The starting design was a 121-residue nanobody directed at a metal-sulfur cluster assembly factor from Bacteroidota. Every structure and change in binding described here was predicted, not measured.

Target sequence, possibly one domain of the protein: MNIKTNSNEKCNYALQDLYHVDDPEIGLNIVDLGLLYEMYFDEVDNKLMCIMTLTTQFCPMGDAITTDTRASLAKSFPDWEVTVNLTFDPAWNFSMISPEGRTFLGR

Starting nanobody: QVQLVESGGGLVQPGGSLRLSCAASGIDIRYGRVGWYRQAPGKQRELVARSVPFQPTTYADSVKGRFTISRDNDKSTVYLQMNSLKPEDTAVYYCNIEGTLIGSRPRIDSWGQGTQVTVSS

Backbone model:
């Protein structure tokens, strides 16, 4: 799935560090898992909004994953206000895993 | 895999100019955090210039207005333009790139072997 964004360049830069934010129960990073739905960059106010999901809404690691995502984005864009919002619409499914993620998982 | 090769150093008179190049292979430098560092004999390595995407470029106070870091993504090369050189600029200059290696995705922090710059009358 492509991440919906108003800046491909800023989004691609942010992804470099986000590849190191893992879902600790699966052992795969959130980018390859397809958990990132949207990134919006407001350059006037230096605000970044990230919309993401989890593999299930009952994931016990959900707070840790979103906290790590926000920390990674704050490192990529220091002095920006970073907001990470969860959604489960659309619900995540296995087709959202990248080809590289499927290889890592043995698929 | 990632290789950094510096060039462009040499002997120059005070007030002269040099352009250092750092040819990078195995990495997309567009999204890398790139920098030039230098080390004079008997001193610790110090930051000269650092370019981080979407952020203002950082320069050491001693080189501001005289040195300019830049990059050419098509040639996978990082540059340091050094003008108004002084004897105090004499050092080995090192290129550094931090980032994530595409394909296998490990974090990298790569350094070149350095190029000597000597400013002497």
């Amino acid at each position: 799935m492509n991440i919906k964004t108003n800046s491909n360049e800023k989004c691609n830069y942010a992804l470099q560090d986000l590849y190191h934010v893992d879902d600790p129960e699966i052992g795969l990073n959130i980018v390859d898992l397809g958990l990132l739905y949207e990134m919006y960059f407001d350059e006037v106010d230096n605000k970044l909004m990230c919309i993401m999901t989890l593999t299930t809404q009952f994931c016990p690691m959900g707070d840790a994953i979103t906290t790590d995502t926000r920390a990674s984005l704050a490192k990529s864009f220091p002095d920006w206000e970073v907001t990470v919002n969860l959604t489960f619409d659309p619900a995540w499914n296995f087709s959202m895993i990248s080809p590289e993620g499927r290889t890592f998982l043995g698929r | 895999q990632v290789q950094l090769v510096e060039s462009g150093g040499g002997l120059v008179q005070p007030g002269g100019s040099l352009r250092l190049s750092c040819a990078a292979s195995g990495i997309d430098i567009r999204y890398g955090r790139v920098g030039w560092y230098r080390q004079a004999p008997g001193k610790q390595r110090e930051l000269v210039a650092r370019s981080v995407p979407f952020q203002p470029t950082t320069y050491a106070d001693s080189v501001k207005g005289r040195f300019t870091i830049s990059r050419d993504n098509d040639k996978s090369t990082v540059y340091l333009q050094m003008n108004s050189l002084k004897p105090e600029d004499t050092a080995v200059y090192y290129c550094n790139i931090e980032g994530t290696l595409i394909g296998s995705r490990p974090r990298i922090d790569s350094w070149g072997q350095g190029t000597q710059v000597t400013v002497s009358s």

Numbering ran sequentially along each chain, without an antibody scheme. The nanobody's binding loops straddled a helical stretch of the target. In CDR1, Tyr31 lay against target Glu9, Asn12 and Tyr13, its backbone hydrogen-bonded to Gln16, while Arg33 hydrogen-bonded to target Tyr13 and formed a salt bridge with Asp17. In CDR2, Pro53 met target Tyr13, Phe54 nestled among target Glu9, Lys10, Tyr13 and Phe77, and Gln55 rested on target Pro78. In CDR3, Thr100 touched target Gln16, Arg107 touched target His20, and Arg105 lay along target Tyr19, forming salt bridges with Asp32 and Glu100.

Each mutant was made from the best design so far, called the reference, and compared with it. All mutations were in the nanobody.

The predicted binding change for tyrosine 31 to asparagine, glycine 32 to arginine and phenylalanine 54 to leucine was a large decrease. The mutant had no reliable placement on the target. Two aromatic rings that had flanked target Tyr13 were gone, and a long charged chain replaced a glycine close to target Gln16. Any of these could have been responsible.

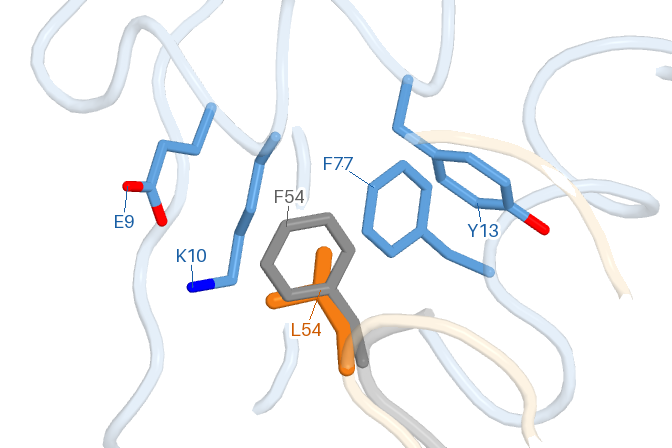
Phenylalanine 54 to leucine, overlaid on the reference pose by target Glu9, Lys10, Tyr13 and Phe77, with the old side chain gray, the new one orange and target residues blue. The close-ups each come from a single predicted structure, whose polar contacts are dashed; the text goes by what most predictions agree on, which may be fewer bonds.

The short version for tyrosine 31 to serine, threonine 100 to histidine and arginine 105 to isoleucine: much worse predicted binding. No dependable pose emerged. Isoleucine could not reproduce the salt bridges to target Asp32 and Glu100, a plausible cost that was not separable from the other mutations.

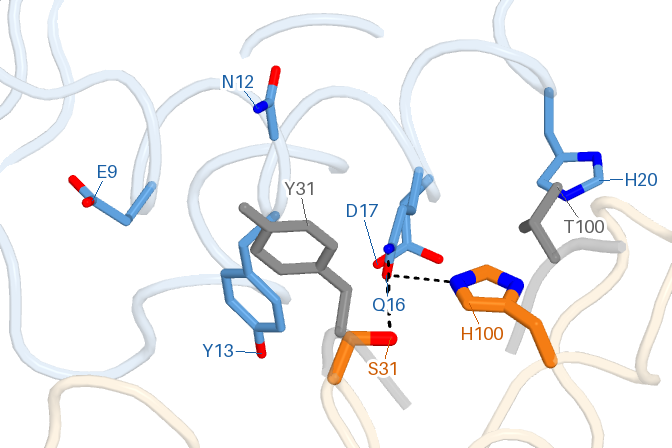
Tyrosine 31 to serine and threonine 100 to histidine, with target Glu9, Asn12, Tyr13, Gln16, Asp17 and His20.

Changing tyrosine 31 to isoleucine, arginine 33 to histidine and arginine 107 to lysine was likely a major setback. The complex could not be modelled with confidence. Histidine, shorter than arginine and mostly uncharged, seemed a poor partner for target Asp17, though all three positions had been touching the target.

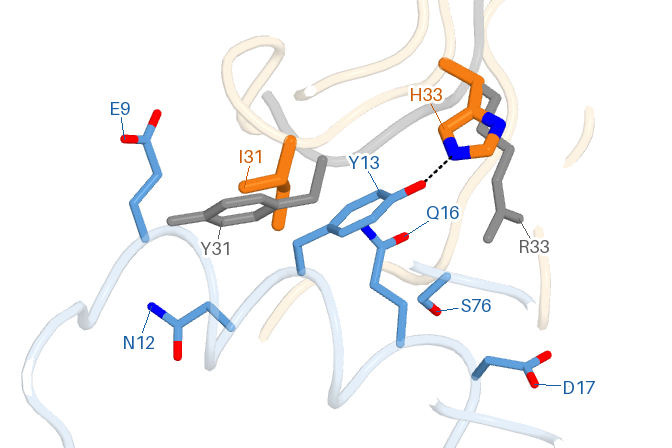
Tyrosine 31 to isoleucine and arginine 33 to histidine, with target Glu9, Asn12, Tyr13, Gln16, Asp17 and Ser76.

With phenylalanine 54 to proline and glycine 99 to phenylalanine, modelled binding dropped sharply. The mutant found no settled position. Proline lacked the broad ring that had fitted between target Tyr13 and Phe77, and the new phenylalanine may have been crowded where glycine had only grazed target Gln16.

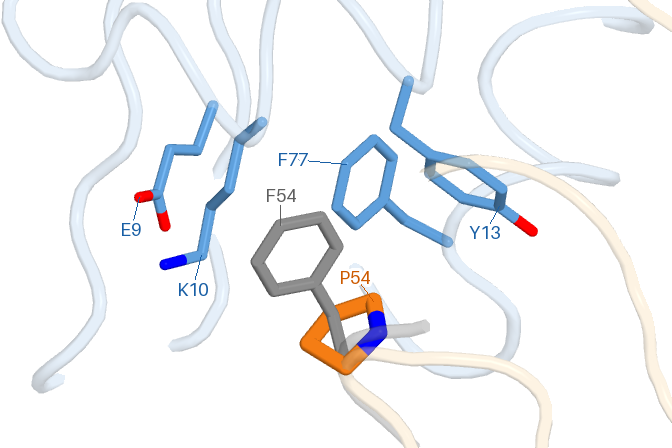
Phenylalanine 54 to proline, overlaid on the reference pose by target Glu9, Lys10, Tyr13 and Phe77.

For tyrosine 31 to phenylalanine and glycine 99 to glutamine, the computed change in binding was a steep decrease. The pose was again uncertain. The first mutation removed only a hydroxyl, which cast suspicion on adding a side chain at 99, although neither was tested alone.

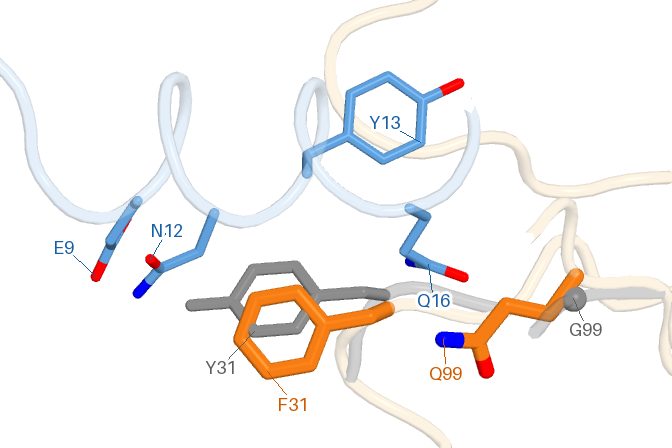
Tyrosine 31 to phenylalanine and glycine 99 to glutamine, overlaid on the reference pose by target Glu9, Asn12, Tyr13 and Gln16.

In short, proline 53 to tryptophan was predicted to give far weaker binding. This mutation alone left no credible pose. The compact proline had sat against target Tyr13, so tryptophan may have been too large there, or CDR2 may have needed proline's rigidity.

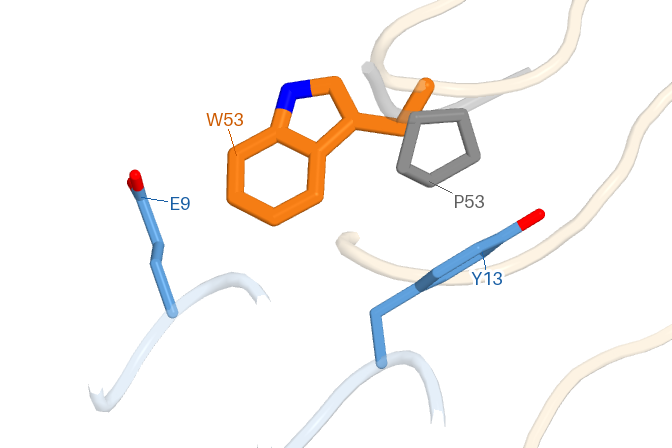
Proline 53 to tryptophan, with target Glu9 and Tyr13.

Mutating tyrosine 31 to histidine, arginine 33 to asparagine and glutamine 55 to valine was probably a large step backward. The new contacts could not be read reliably. Neutral asparagine could not form a salt bridge with target Asp17, but the changes beside target Glu9 and Pro78 may also have contributed.

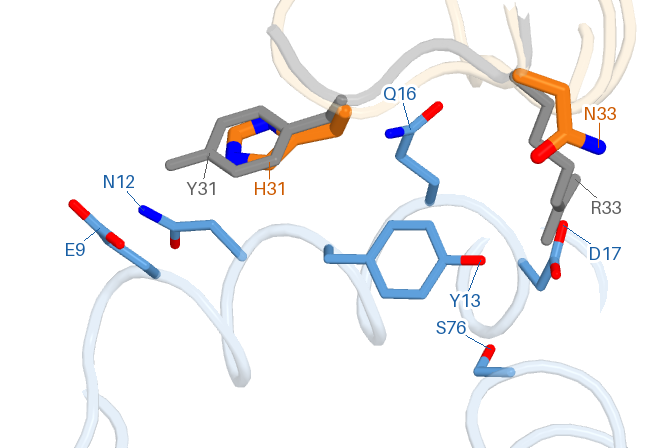
Tyrosine 31 to histidine and arginine 33 to asparagine, overlaid on the reference pose by target Glu9, Asn12, Tyr13, Gln16, Asp17 and Ser76.

After valine 34 to leucine, valine 52 to arginine and threonine 100 to proline, binding fell heavily in the model. No trustworthy arrangement was found. Val34 had made no steady target contact, and Val52 had only brushed target Tyr13. A long charged chain at 52, or a proline bending CDR3 beside target Gln16, might have disturbed the fit. The starting design remained the reference.

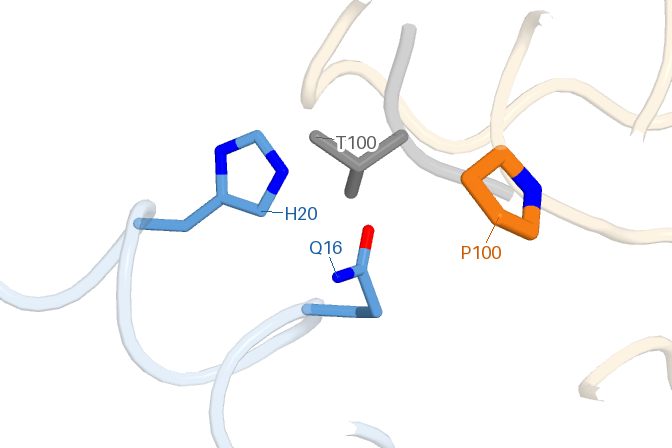
Threonine 100 to proline, with target Gln16 and His20.

The predicted binding change for valine 52 to isoleucine was an increase. Where valine had skimmed target Tyr13, isoleucine reached target Pro78, and nanobody Arg33 gained contact with target Lys75. The extra carbon probably filled a small gap against the nonpolar proline ring. This mutant became the reference. In its model, nanobody Arg107 also engaged target Asp17, and nanobody Pro106 rested on target Tyr19.

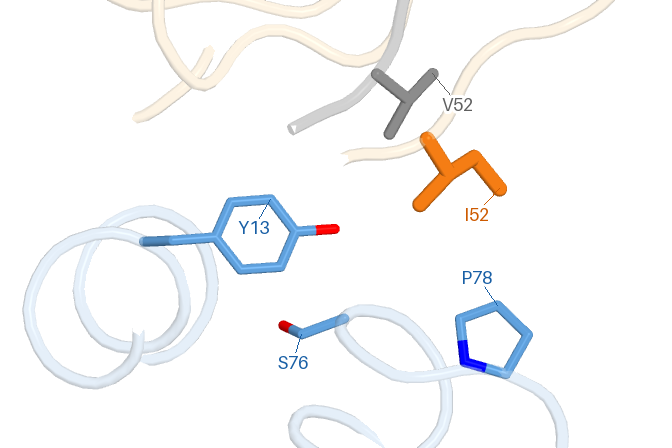
Valine 52 to isoleucine, with target Tyr13, Ser76 and Pro78.

The verdict on tyrosine 31 to lysine, arginine 33 to glutamine and isoleucine 52 to valine: much worse modelled binding. Lys31 only skimmed the helix where tyrosine had leaned on target Glu9 and Tyr13, while Val52 still reached target Pro78. Gln33 hydrogen-bonded to target Tyr13 and the backbone of Lys75, but the salt bridges to target Asp17 from both position 33 and Arg107 disappeared. New contacts with target Ser76 and Phe77 apparently did not compensate.

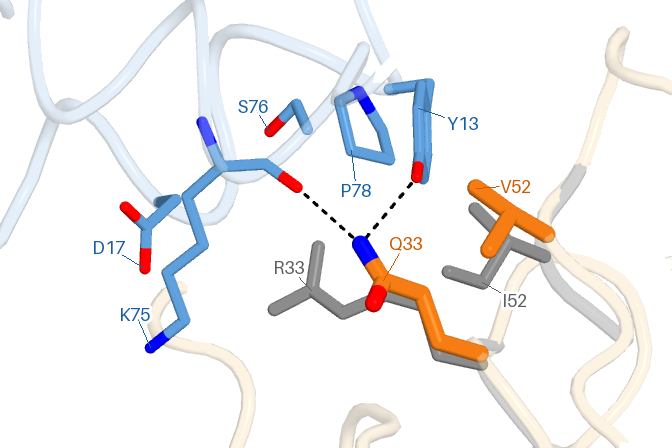
Arginine 33 to glutamine and isoleucine 52 to valine, with target Tyr13, Asp17, Lys75, Ser76 and Pro78.

Arginine 107 to serine was likely a setback. The arginine had stretched along target Tyr13, Gln16 and Asp17, combining hydrogen bonds with a salt bridge. Serine hydrogen-bonded to Asp17 and kept a backbone bond to target His20, but lacked the reach and charge, which probably explained the decline. Elsewhere, nanobody Glu98 gained a salt bridge with target Lys75, and nanobody Tyr31 lost contact with target Glu9.

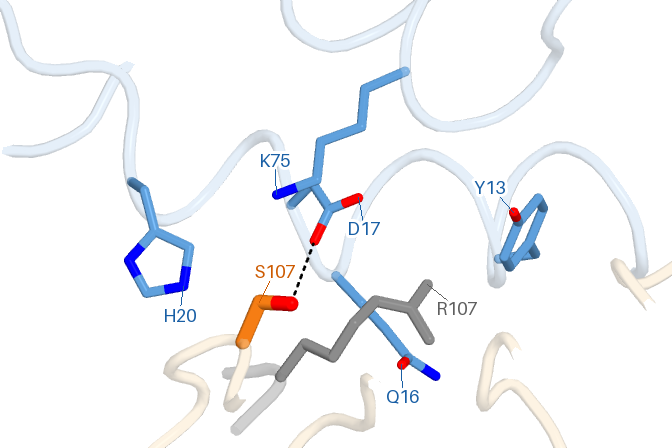
Arginine 107 to serine, with target Tyr13, Gln16, Asp17, His20 and Lys75.

With arginine 33 to tryptophan, computed binding dropped steeply. Tryptophan kept the hydrogen bond to target Tyr13 and the contact with Lys75, but lost the Asp17 salt bridge. CDR3 also gave up contacts with target Tyr13, Tyr19 and Glu100. Pairing with Asp17 thus seemed to outweigh any repulsion between arginine and Lys75, consistent with the other replacements at 33.

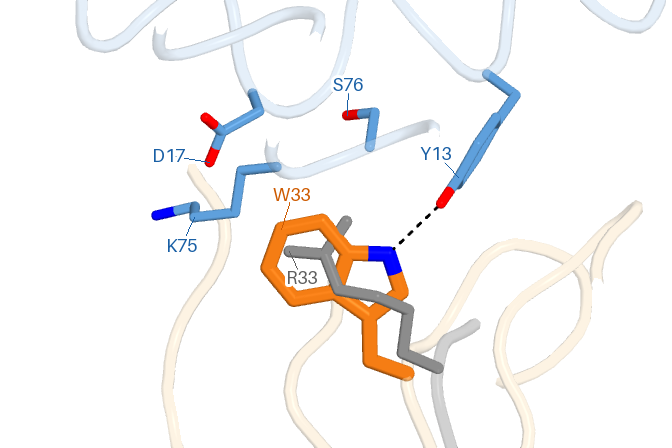
Arginine 33 to tryptophan, with target Tyr13, Asp17, Lys75 and Ser76.

For arginine 30 to lysine and glutamine 55 to serine, the modelled change in binding was an increase. Neither residue at 30 touched the target steadily, and serine only grazed target Pro78, where glutamine had rested. The contacts did not explain the gain. Both mutations were carried into the new reference.

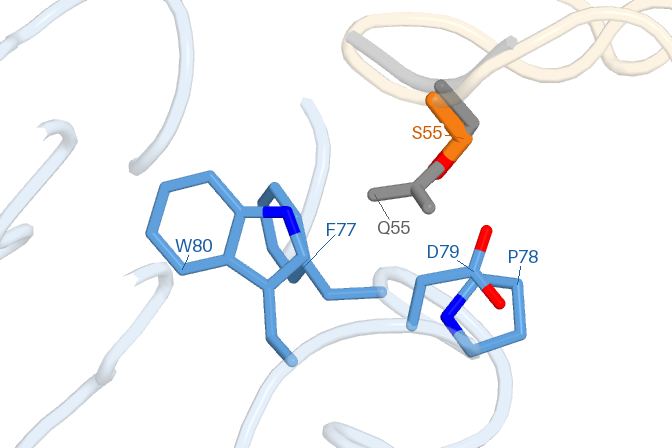
Glutamine 55 to serine, with target Phe77, Pro78, Asp79 and Trp80.

Put briefly, serine 55 to tryptophan was expected to give far worse binding. Serine had sat at the edge of the target loop around Pro78, and with tryptophan the nanobody had no reliable pose. That edge probably offered too little room for a large, rigid ring.

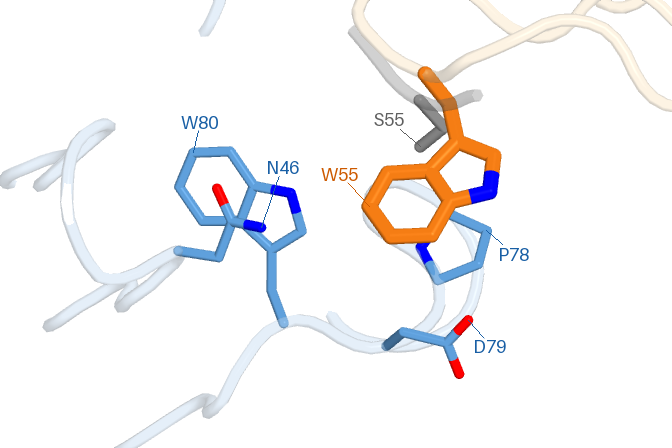
Serine 55 to tryptophan, with target Asn46, Pro78, Asp79 and Trp80.

Changing tyrosine 31 to valine, phenylalanine 54 to tyrosine and proline 106 to lysine was likely an improvement. Val31 settled against target Tyr13 and Gln16, giving up the hydrogen bond that tyrosine had made to target Glu9 in the reference. Tyr54 kept phenylalanine's contacts and added a hydrogen bond, involving backbone, with target Trp80. Lys106 merely brushed target His20, whereas proline had covered Tyr19 and His20.

Nanobody Pro56 also reached target Asp79, Thr100 traded packing for a hydrogen bond with target Gln16, and Arg105 gained a backbone bond to target His20. Hydrogen bonds from Arg105 to target Tyr19 and from Arg107 to target Tyr13 were lost. No single mutation could be credited, but a ring at 31 was evidently dispensable here. All three entered the reference.

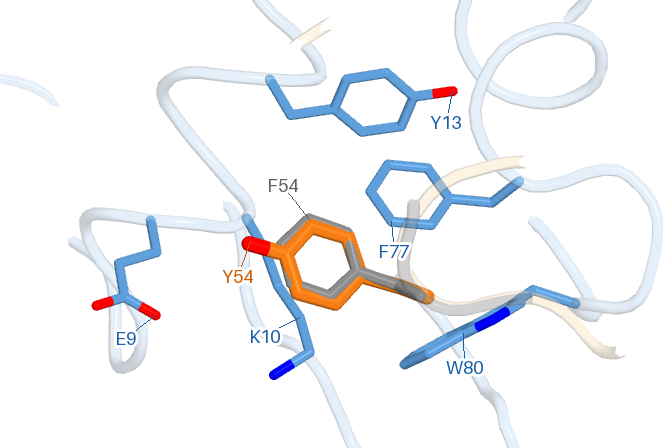
Phenylalanine 54 to tyrosine, with target Glu9, Lys10, Tyr13, Phe77 and Trp80.

After arginine 105 to glycine and arginine 107 to valine, predicted binding fell sharply. Gly105 hardly met the target, losing the salt bridges to Asp32 and Glu100. Val107 still touched target Gln16 and made a backbone bond to His20, but could not pair with Asp17. Nanobody Val31 also slipped off target Gln16. Removing both positive charges from this acidic surface was the probable cause.

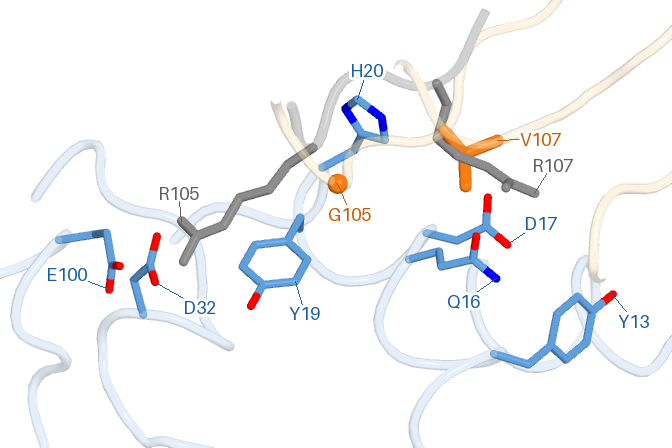
Arginine 105 to glycine and arginine 107 to valine, with target Tyr13, Gln16, Asp17, Tyr19, His20, Asp32 and Glu100.

The computed binding change for tyrosine 54 to phenylalanine, serine 55 to lysine and proline 56 to leucine was a large decrease. Phe54 lacked tyrosine's contacts with target Phe77 and Trp80, Lys55 made no steady contact, and Leu56 met target Trp80 where proline had met Asp79. Since phenylalanine had reached Phe77 in earlier designs, the mutations at 55 and 56 may have reshaped CDR2. The reference stood.

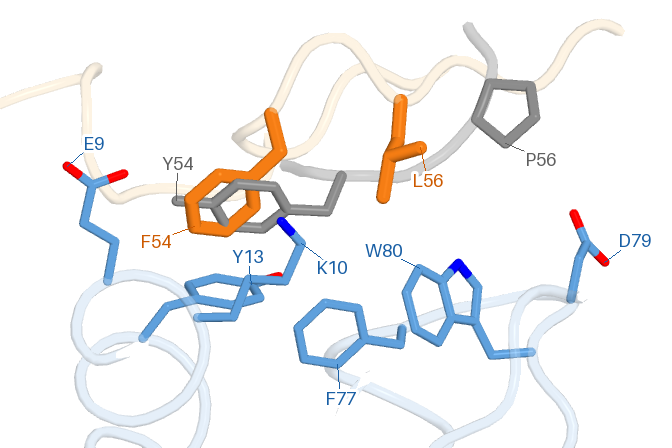
Tyrosine 54 to phenylalanine and proline 56 to leucine, with target Glu9, Lys10, Tyr13, Phe77, Asp79 and Trp80.

The best design overall carried Lys30, Val31, Ile52, Tyr54, Ser55 and Lys106. It had a confidently modelled interface and was predicted to bind far better than the start.

Its sequence: QVQLVESGGGLVQPGGSLRLSCAASGIDIKVGRVGWYRQAPGKQRELVARSIPYSPTTYADSVKGRFTISRDNDKSTVYLQMNSLKPEDTAVYYCNIEGTLIGSRKRIDSWGQGTQVTVSS

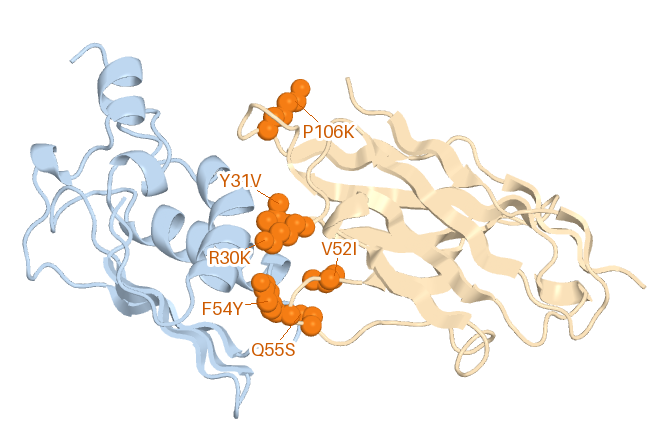
The whole final complex, with the target pale blue, the nanobody pale orange and side chains that differ from the start as orange spheres.

The predictions favored long, positively charged side chains facing the target's acidic residues: Arg33 and Arg107 at Asp17, and Arg105 at Asp32 and Glu100. The evidence was most direct for 33 and 107, which were each mutated alone. Nanobody Glu98 supplied the opposite charge for target Lys75, and Thr100 a hydrogen bond to target Gln16.

Around target Tyr13 and the loop from Phe77 to Trp80, they favored close, modestly sized packing from isoleucine at 52 and proline at 53, with an aromatic ring at 54. Tyrosine at 54, valine at 31 and serine at 55 all suited the best design, although each arrived with other mutations. The models argued against neutralizing the interface arginines or putting tryptophan at 33, 53 or 55, and, less certainly, against replacing Pro56 or adding side chains at Gly32 and Gly99.